# Side-chain swaps in a minibinder for a Dyella RES domain protein

The binder covers a mixed surface on a RES domain-containing protein from Dyella. An exposed strand edge runs beside a patch of leucine and phenylalanine side chains, with an arginine, an aspartate and a loop nearby. The 93-residue minibinder lays its first strand along that edge and its second helix over the patch. All structures and effects described here are computed predictions, and none has been checked by experiment.

Target sequence: MFGWLAAHSTPLCRHVSPTILSRRMRRITPQRLLRTLPDLGVVLYLHATSSAVISEAHPPGLLVAQRAFAPLLDTHWLCATSVVTDDGPREWWECIDRLGRPRARLHLLPDTDYLAWDAVTAPHESDIGPSAGRPGQWLRPNSARVVSFSLCRFAGLYVLDYVPAASLSPLGSRVALHIANAESAVLQK

Starting binder: SSDLLNVLPISQFETNGKKLTEEEKRLAYEEMKEKLKAKEKKYNVTFEVSYYPEYPNYIFIIAILDSKEKIKQVILIILAAAKEVKKFMEELN

Folding the sequences together gives this model.
């Protein structure tokens, strides 16, 4: 598992079919998801700038300070995928709505808090999960941003926002760019 | 800049434990829209207030802000508007 060292040599990873190590689908509520996001530290957030869809359903009292985060309020399932690429291991979450549509993606970066990340996906469960019948109907993301999530409690409400990732390592920056390029997504500053 | 999304359950405007009629839901929406519109110039905020037949139990509010420092103020504006609409609905009964 030395893919991170190889990531400095060439940007060929988008032409290589990855080997899937695991793919697990699990039920999660928007409240639980939003409460864990600040603990992740630095992640890469991908979404499609699709027109107009505001949350289709969500519990009251959760707000987002960025329209781009609205898909997180619709999250009904979290699909965690782990793969091996020429550039090293890759792991991401797909945030899936009640209709089985992937609406957003979070990618693990070298700078991510791995303990917090693994705690959400329950690393001790079997790979044979309820992913059958819930295929990723992924619309191509067209926007990517490196973020550190923040959650503020105010007036009995919770507001999800982000701060720019102040401590993104050179390796984290390179991995984020490789992922964004492989997805044909514009990496935002 | 920020796009604060607030999704209001329309049930917060119910009085006396009674469900709102479709007409009352539309009225609550129109009152929310009017009260928020009235605050736009003073606070330099744009409110996009929407009601969708597909989601009849929610009012959707997007507040377009020029700085994150306004987020708390805008939340208070929305809460105050909702309180005024609640009182308006109570007076109809």
């Amino acid at each position: 598992m030395f893919g991170w060292l190889a990531a400095h040599s060439t940007p060929l990873c988008r032409h290589v079919s990855p080997t899937i190590l695991s793919r697990r689908m699990r039920r999660i509520t928007p409240q639980r998801l939003l409460r864990t996001l600040p603990d992740l530290g630095v992640v890469l957030y991908l979404h499609a700038t699709s027109s107009a869809v505001i949350s289709e359903a969500h519990p009251p009292g959760l707000l987002v300070a960025q329209r781009a985060f609205a898909p997180l309020l619709d999250t009904h399932w979290l699909c965690a995928t782990s793969v091996v690429t020429d550039d090293g291991p890759r792991e991401w979450w797909e945030c899936i709505d009640r209709l089985g549509r992937p609406r957003a993606r979070l990618h693990l970066l070298p700078d991510t808090d791995y303990l917090a990340w693994d705690a959400v996906t329950a690393p001790h469960e079997s790979d044979i999960g309820p992913s059958a019948g819930r295929p990723g109907q992924w619309l191509r993301p067209n926007s990517a941003r490196v973020v550190s999530f923040s959650l503020c409690r105010f007036a009995g409400l919770y507001v999800l926002d982000y701060v720019p990732a102040a401590s993104l390592s050179p390796l984290g920056s390179r991995v984020a760019l490789h992922i964004a390029n492989a997805e044909s997504a514009v990496l935002q500053k | 800049s920020s796009d604060l999304l607030n999704v209001l359950p329309i049930s917060q405007f119910e009085t006396n434990g009674k469900k709102l009629t479709e007409e009352e839901k539309r009225l609550a929406y129109e009152e929310m829209k009017e009260k928020l519109k009235a605050k736009e110039k003073k606070y330099n905020v744009t409110f996009e207030v929407s009601y969708y037949p597909e989601y009849p139990n929610y009012i959707f509010i997007i507040a377009i802000l020029d700085s994150k420092e306004k987020i708390k103020q805008v939340i208070l504006i929305i809460l105050a508007a909702a309180k005024e609409v609640k009182k308006f609905m109570e007076e109809l009964n």

Each variant carries one or more swaps in the binder and is compared with the template, meaning the best design so far.

## 1. D3→E

Binder D3, in the first strand, makes backbone hydrogen bonds with target A65 and R67, and its side chain rests against R67 in a salt bridge. Lengthening it to glutamate is expected to reduce affinity. E3 keeps these interactions and adds a backbone bond to target Q66, so the contacts do not explain the loss. The starting design remains the template.

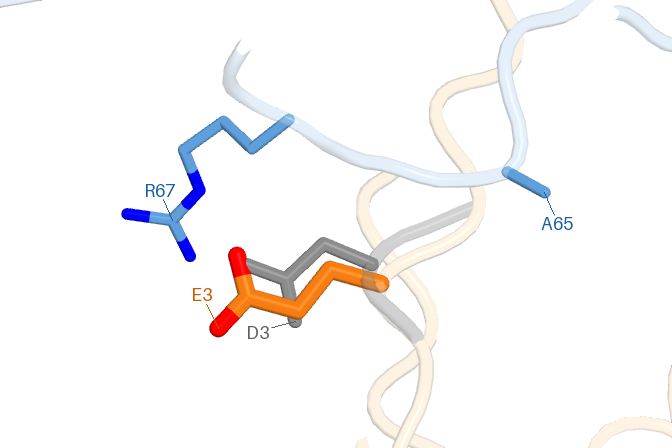
D3→E near target A65 and R67, with the old side chain gray, the new one orange and target residues blue. Each close-up shows one of several predicted models, with close polar atoms joined by dashes; the text goes by what most predictions agree on, which may be fewer bonds.

## 2. Y58→N

Binder Y58, in the third strand, only grazes target H58. With asparagine here, predicted binding is stronger. N58 brushes target S55 and E56 instead. Such faint contacts offer no clear explanation, though a small polar residue may fit beside this loop more easily than a ring. This variant becomes the template.

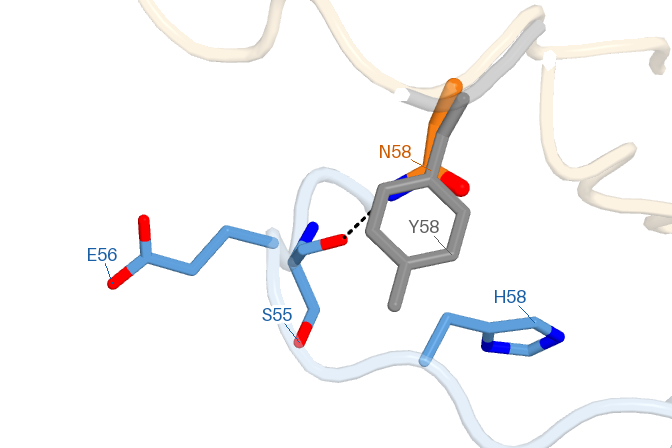
Y58→N with target S55, E56 and H58.

## 3. D3→E + K68→R

Binder D3 pairs with target R67. Binder K68, in the second helix, lies against target D161, forms a salt bridge with it and hydrogen-bonds to the backbone of Y162. The predicted effect of the pair is negative. Both salt bridges and the Y162 bond survive, and binder S2 gains a hydrogen bond to target Q66, but R68 sits less closely against D161. The cost cannot be assigned to either swap from this variant alone.

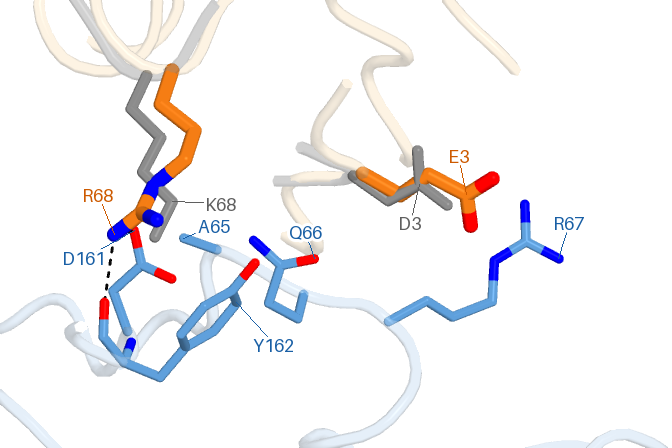
D3→E + K68→R with target A65, Q66, R67, D161 and Y162.

## 4. D3→E

The aspartate that bonds to target A65 and R67 again becomes glutamate, now as the only swap in the N58 template. It is expected to hurt binding. The contacts are unchanged, although a longer side chain may pay more to hold the same salt bridge. This swap could therefore account for the loss in variant 3.

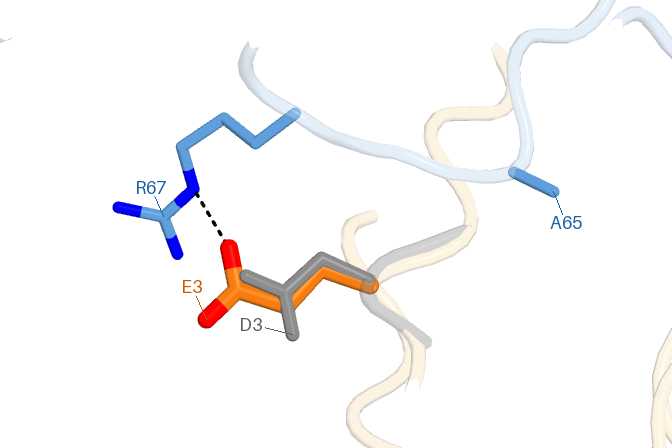
D3→E beside target A65 and R67.

## 5. F60→Y + K72→W

Binder F60, in the third strand, leans on target I54, while K72, in the second helix, lies against target F154. Predicted binding is much weaker, and the binder can no longer be placed reliably. An added hydroxyl or a bulky indole might crowd these nonpolar contacts, but the two effects cannot be separated.

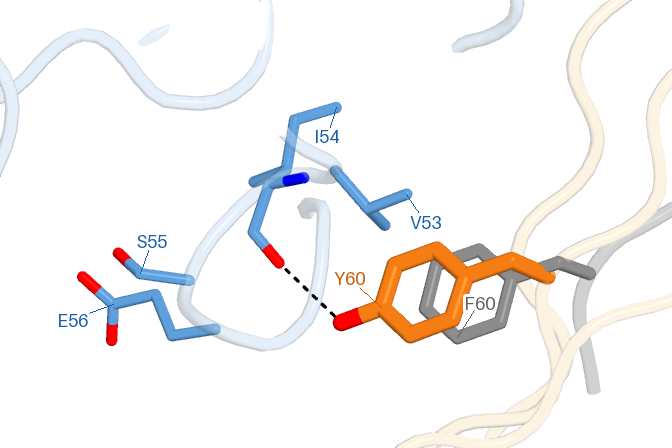
F60→Y with target V53, I54, S55 and E56.

## 6. V7→L + F60→P

Binder V7 touches target H58, and binder F60 covers target I54. Together these swaps are expected to reduce affinity. Neither new residue keeps a lasting contact, and binder Y55 loses its contact with target S55. Proline removes both an aromatic ring and a backbone NH from the strand, which plausibly loosens the hold on this loop, though leucine may contribute too.

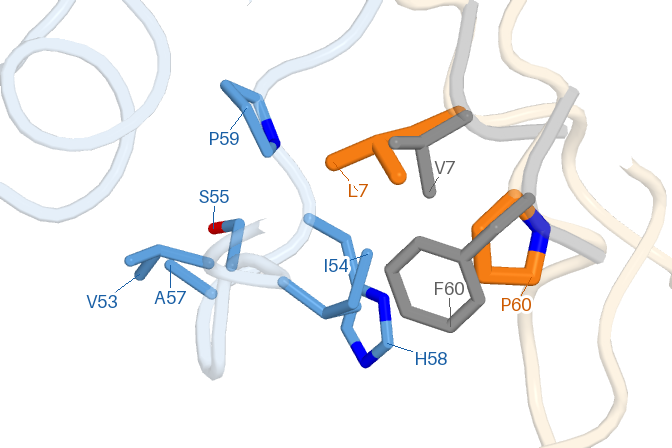
V7→L + F60→P with target I54, S55 and H58 among the residues drawn.

## 7. D3→E + L5→E

Alongside the swap at D3, the partner of target R67, this variant changes binder L5, which bonds to the backbone of target V64 and nestles against V64 and A70. The predicted effect is strongly negative, and no dependable binding arrangement emerges. D3→E alone cost less, suggesting that a carboxylate is poorly tolerated in the nonpolar space around position 5.

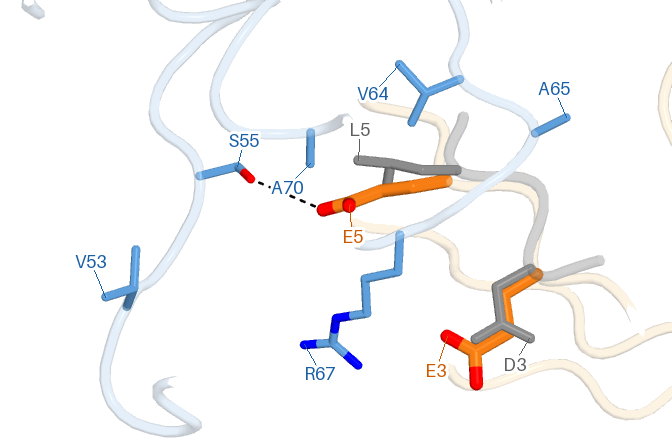
D3→E + L5→E with target V64, A65, R67 and A70.

## 8. D3→E + L5→I

Here D3→E accompanies an isomer of the leucine that touches target V64 and A70. The pair is expected to hurt binding badly. I5 keeps its contacts with V64 but leaves A70 for target I54 and R67. E3 retains its salt bridge, while its backbone bond moves from R67 to Q66. Isoleucine branches closer to the backbone and may shift the strand pairing, so shape appears to matter here as well as hydrophobicity.

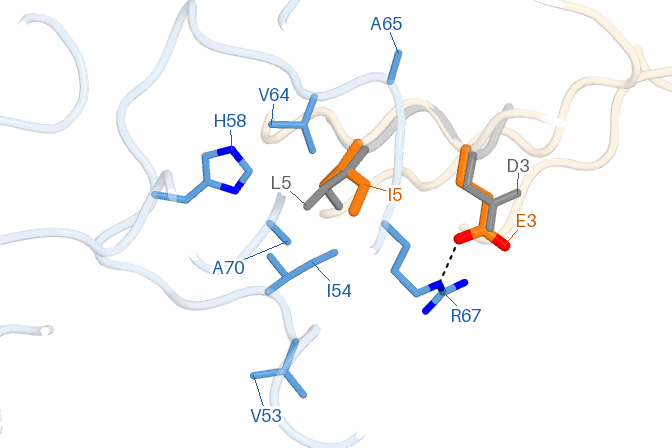
D3→E + L5→I with target I54, V64, A65, R67 and A70.

## 9. N6→W + K68→R

Binder N6, in the first strand, touches target L63, and binder K68 engages target D161 and the Y162 backbone. The combination is expected to enhance affinity. W6 spans target L63 and L157, while R68 keeps the salt bridge and hydrogen bond and now lies along target Y162 and P164. Binder S2 gains hydrogen bonds to target A65 and Q66, and D3 gains one to the R67 backbone. D3 loses its backbone bond to A65, however, and binder L5 leaves target A70.

An indole suits a leucine patch, and a flat guanidinium group can rest against rings, so either swap could be responsible. Both enter the template.

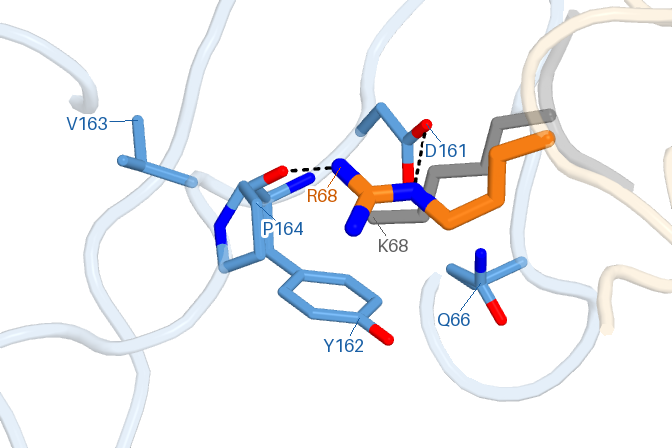
K68→R with target Q66, D161, Y162 and P164.

## 10. L4→F + R68→Q

Binder L4 fits against target L63 and A65, and binder R68 contacts target D161, Y162 and P164. Predicted binding is far weaker, with the binder's position left uncertain. Glutamine cannot form the salt bridge, and phenylalanine may be too broad for the leucine's space. Either could explain the decline.

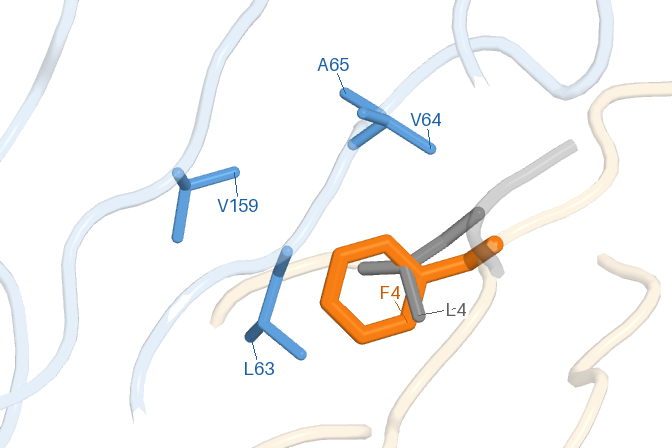
L4→F with target L63, V64, A65 and V159.

## 11. V7→I

Binder V7 rests on target H58 at the far end of the paired strand. With isoleucine, predicted binding is essentially unchanged. I7 touches the same histidine, and its extra carbon seems to find nothing further to cover. The template keeps valine.

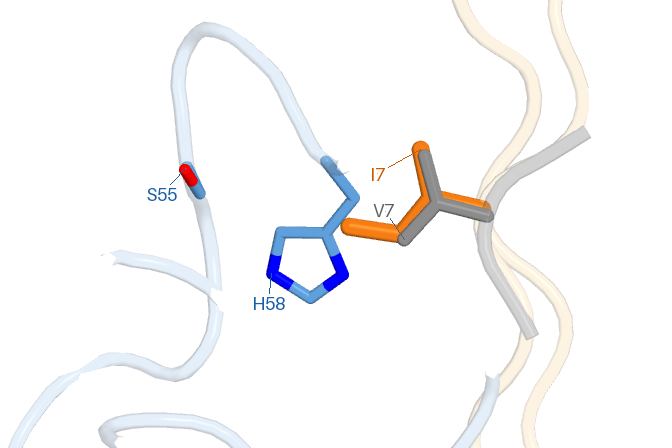
V7→I with target S55 and H58.

## 12. S2→Y

Binder S2 hydrogen-bonds to target Q66 and the backbone of A65. Tyrosine is expected to reduce affinity. Y2 gives up those bonds and merely skims target A65, Q66, D161 and Y162. Binder D3 regains its backbone bond to A65, but binder L4 and I71 lose contact with that alanine, and R68 no longer lies against Y162. The ring probably disturbs a junction where a small hydroxyl fits well.

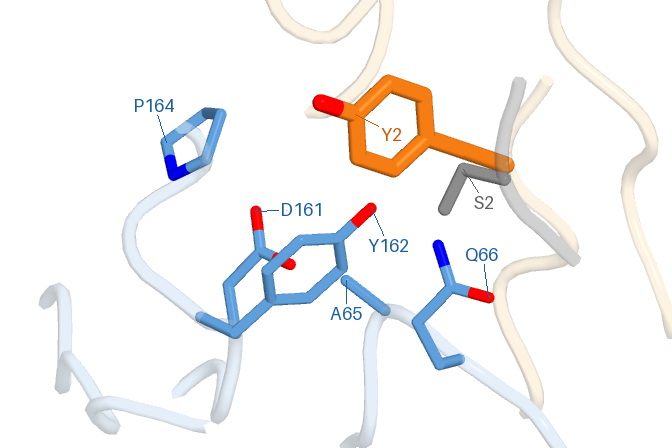
S2→Y with target A65, Q66, D161, Y162 and P164.

## 13. Y52→L + I62→P

Binder Y52, in a loop, has no persistent target contact in this template, while I62, in the third strand, lies against target R67. The predicted effect is severely negative, and the modelled complex becomes unreliable. Proline within a strand could disrupt the binder's own sheet, although a role for the lost tyrosine cannot be excluded.

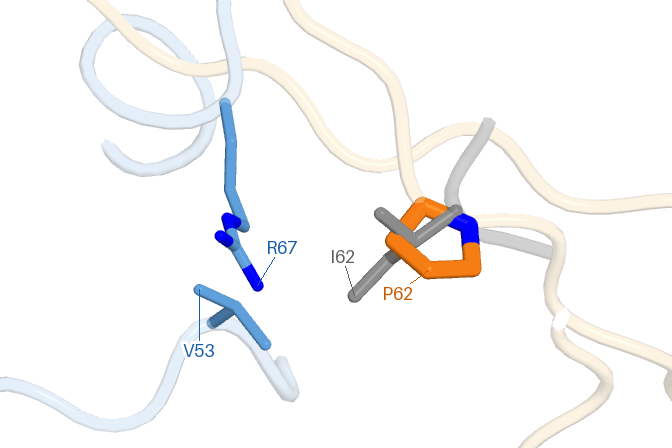
I62→P with target V53 and R67, the variant superimposed on the template's pose.

## 14. L4→A

Binder L4 contacts target L63 and A65. Trimming it to alanine is expected to reduce affinity sharply. A4 still reaches A65 but not L63, and binder D3 loses a hydrogen bond to the target R67 backbone. This single swap suggests that leucine both covers nonpolar surface and steadies the neighboring strand contacts.

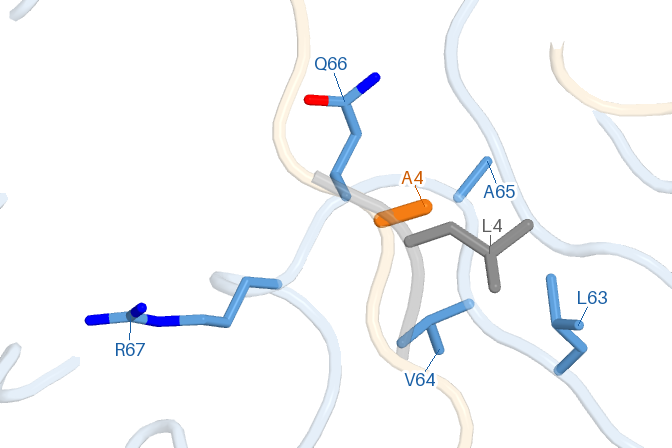
L4→A with target L63, V64, A65, Q66 and R67.

## 15. D3→Q + L4→F

Binder D3 holds target R67 through hydrogen bonds and a salt bridge, next to L4 on target L63 and A65. Changing both is expected to hurt binding greatly. No trustworthy placement is found. L4→F also appeared in variant 10, but never alone, so crowding by the ring cannot be distinguished from the loss of charge.

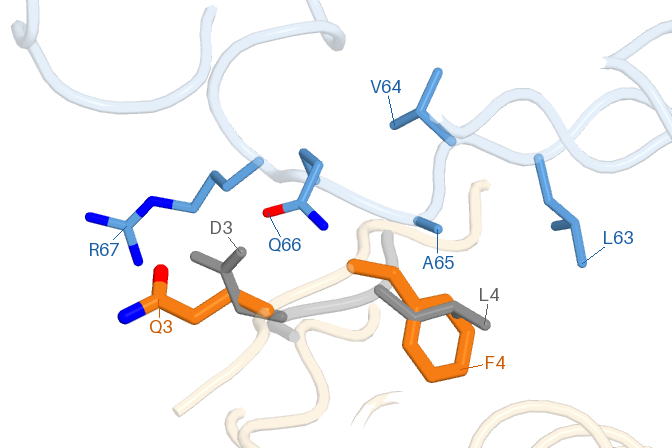
D3→Q + L4→F with target L63, A65 and R67 among the residues drawn.

## 16. D3→L + K72→L

Leucines replace binder D3, which pairs with target R67, and binder K72, which lies on target F154. Predicted binding falls steeply, and the binder has no well-defined position. Leucine offers arginine no countercharge, and it may not reproduce the reach of lysine across the phenylalanine ring. Their shares are unresolved.

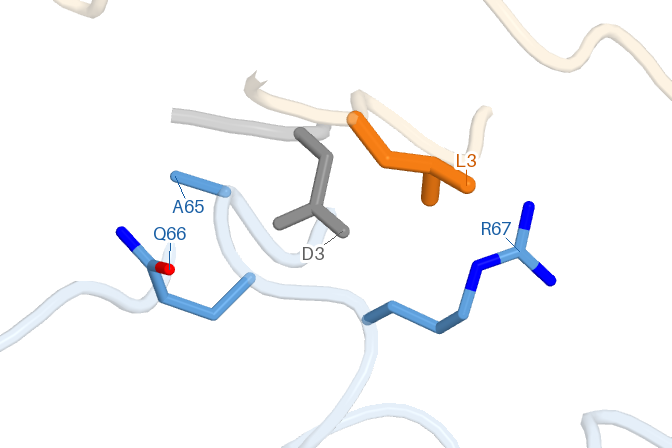
D3→L with target A65, Q66 and R67.

## 17. D3→T + R68→F

Binder D3 and R68 form salt bridges with target R67 and D161, respectively. The predicted effect of replacing both is large and negative. The complex cannot be modelled with any assurance. Removing both charge pairs is a plausible cause, although the new side-chain shapes may also fit poorly.

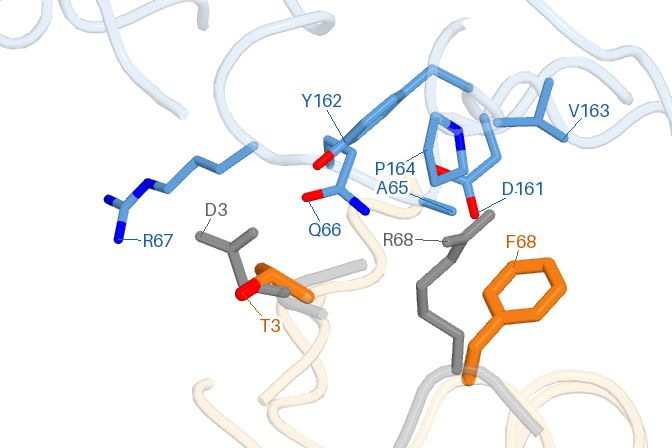
D3→T + R68→F with target R67, D161, Y162 and P164 among the residues drawn.

## 18. D3→E + Q12→M

Binder D3 contacts target R67 through both backbone and side chain, whereas Q12, in a loop, has no regular target contact. This pair is expected to help binding. E3 keeps only the backbone-to-backbone bond to R67, losing the salt bridge, and M12 makes no lasting contact either, so the contacts do not account for the gain. D3→E alone was unfavorable in earlier templates, but neither swap is tested alone in this one. Both are carried forward.

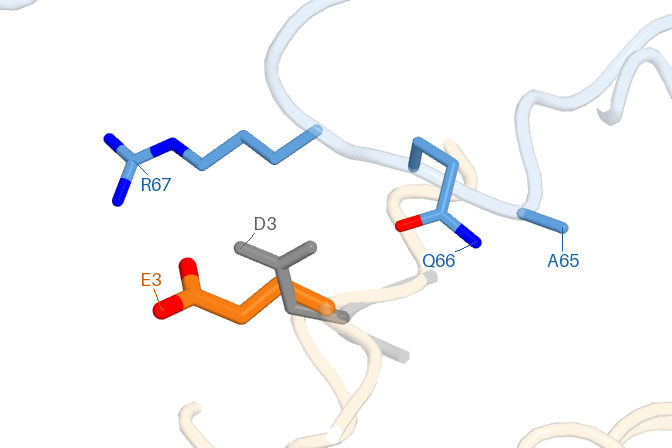
D3→E with target A65, Q66 and R67.

## The resulting design

Variant 18 is the best design overall, carrying D3→E, N6→W, Q12→M, Y58→N and K68→R. Its predicted binding is much stronger than that of the starting design, and its interface is modelled with confidence.

Final binder: SSELLWVLPISMFETNGKKLTEEEKRLAYEEMKEKLKAKEKKYNVTFEVSYYPEYPNNIFIIAILDSREKIKQVILIILAAAKEVKKFMEELN

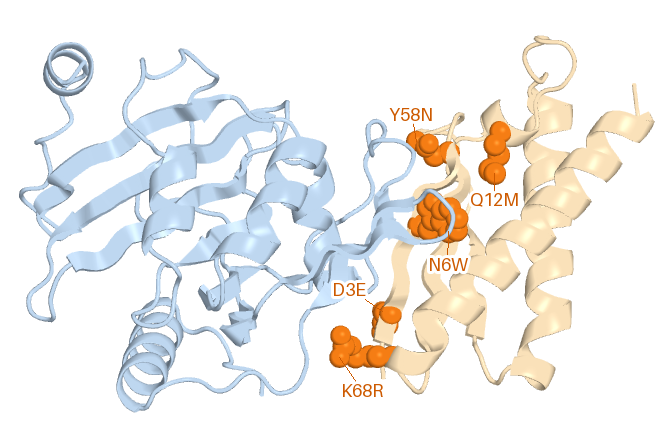
The whole final complex, with the target pale blue, the binder pale orange and side chains that differ from the start as orange spheres.

## What this target wants from a binder

The predictions favor a strand that pairs with the target backbone at V64 and R67, using binder positions 5 and 3. Along it, they favor a small hydrogen-bonding serine at 2 and leucines at 4 and 5. Tryptophan at 6, introduced together with R68, covers target L63 and L157, and either valine or isoleucine at 7 suits target H58. Every favored design has an acidic residue at 3, though the best one lacks the salt bridge there.

On the second helix, the favored designs keep a positive charge at 68 facing target D161, while binder K72, I75 and L76 cover target F154. Beside the target's loop, binder F60 rests on I54, and asparagine is preferred to tyrosine at binder position 58.

The predictions argue against a bulky ring at 2 and against trimming L4. On the weaker evidence of paired swaps, they also disfavor phenylalanine at 4, glutamate or isoleucine at 5, neutral residues at 3 or 68, tryptophan or leucine at 72, tyrosine at 60, and proline in the third strand.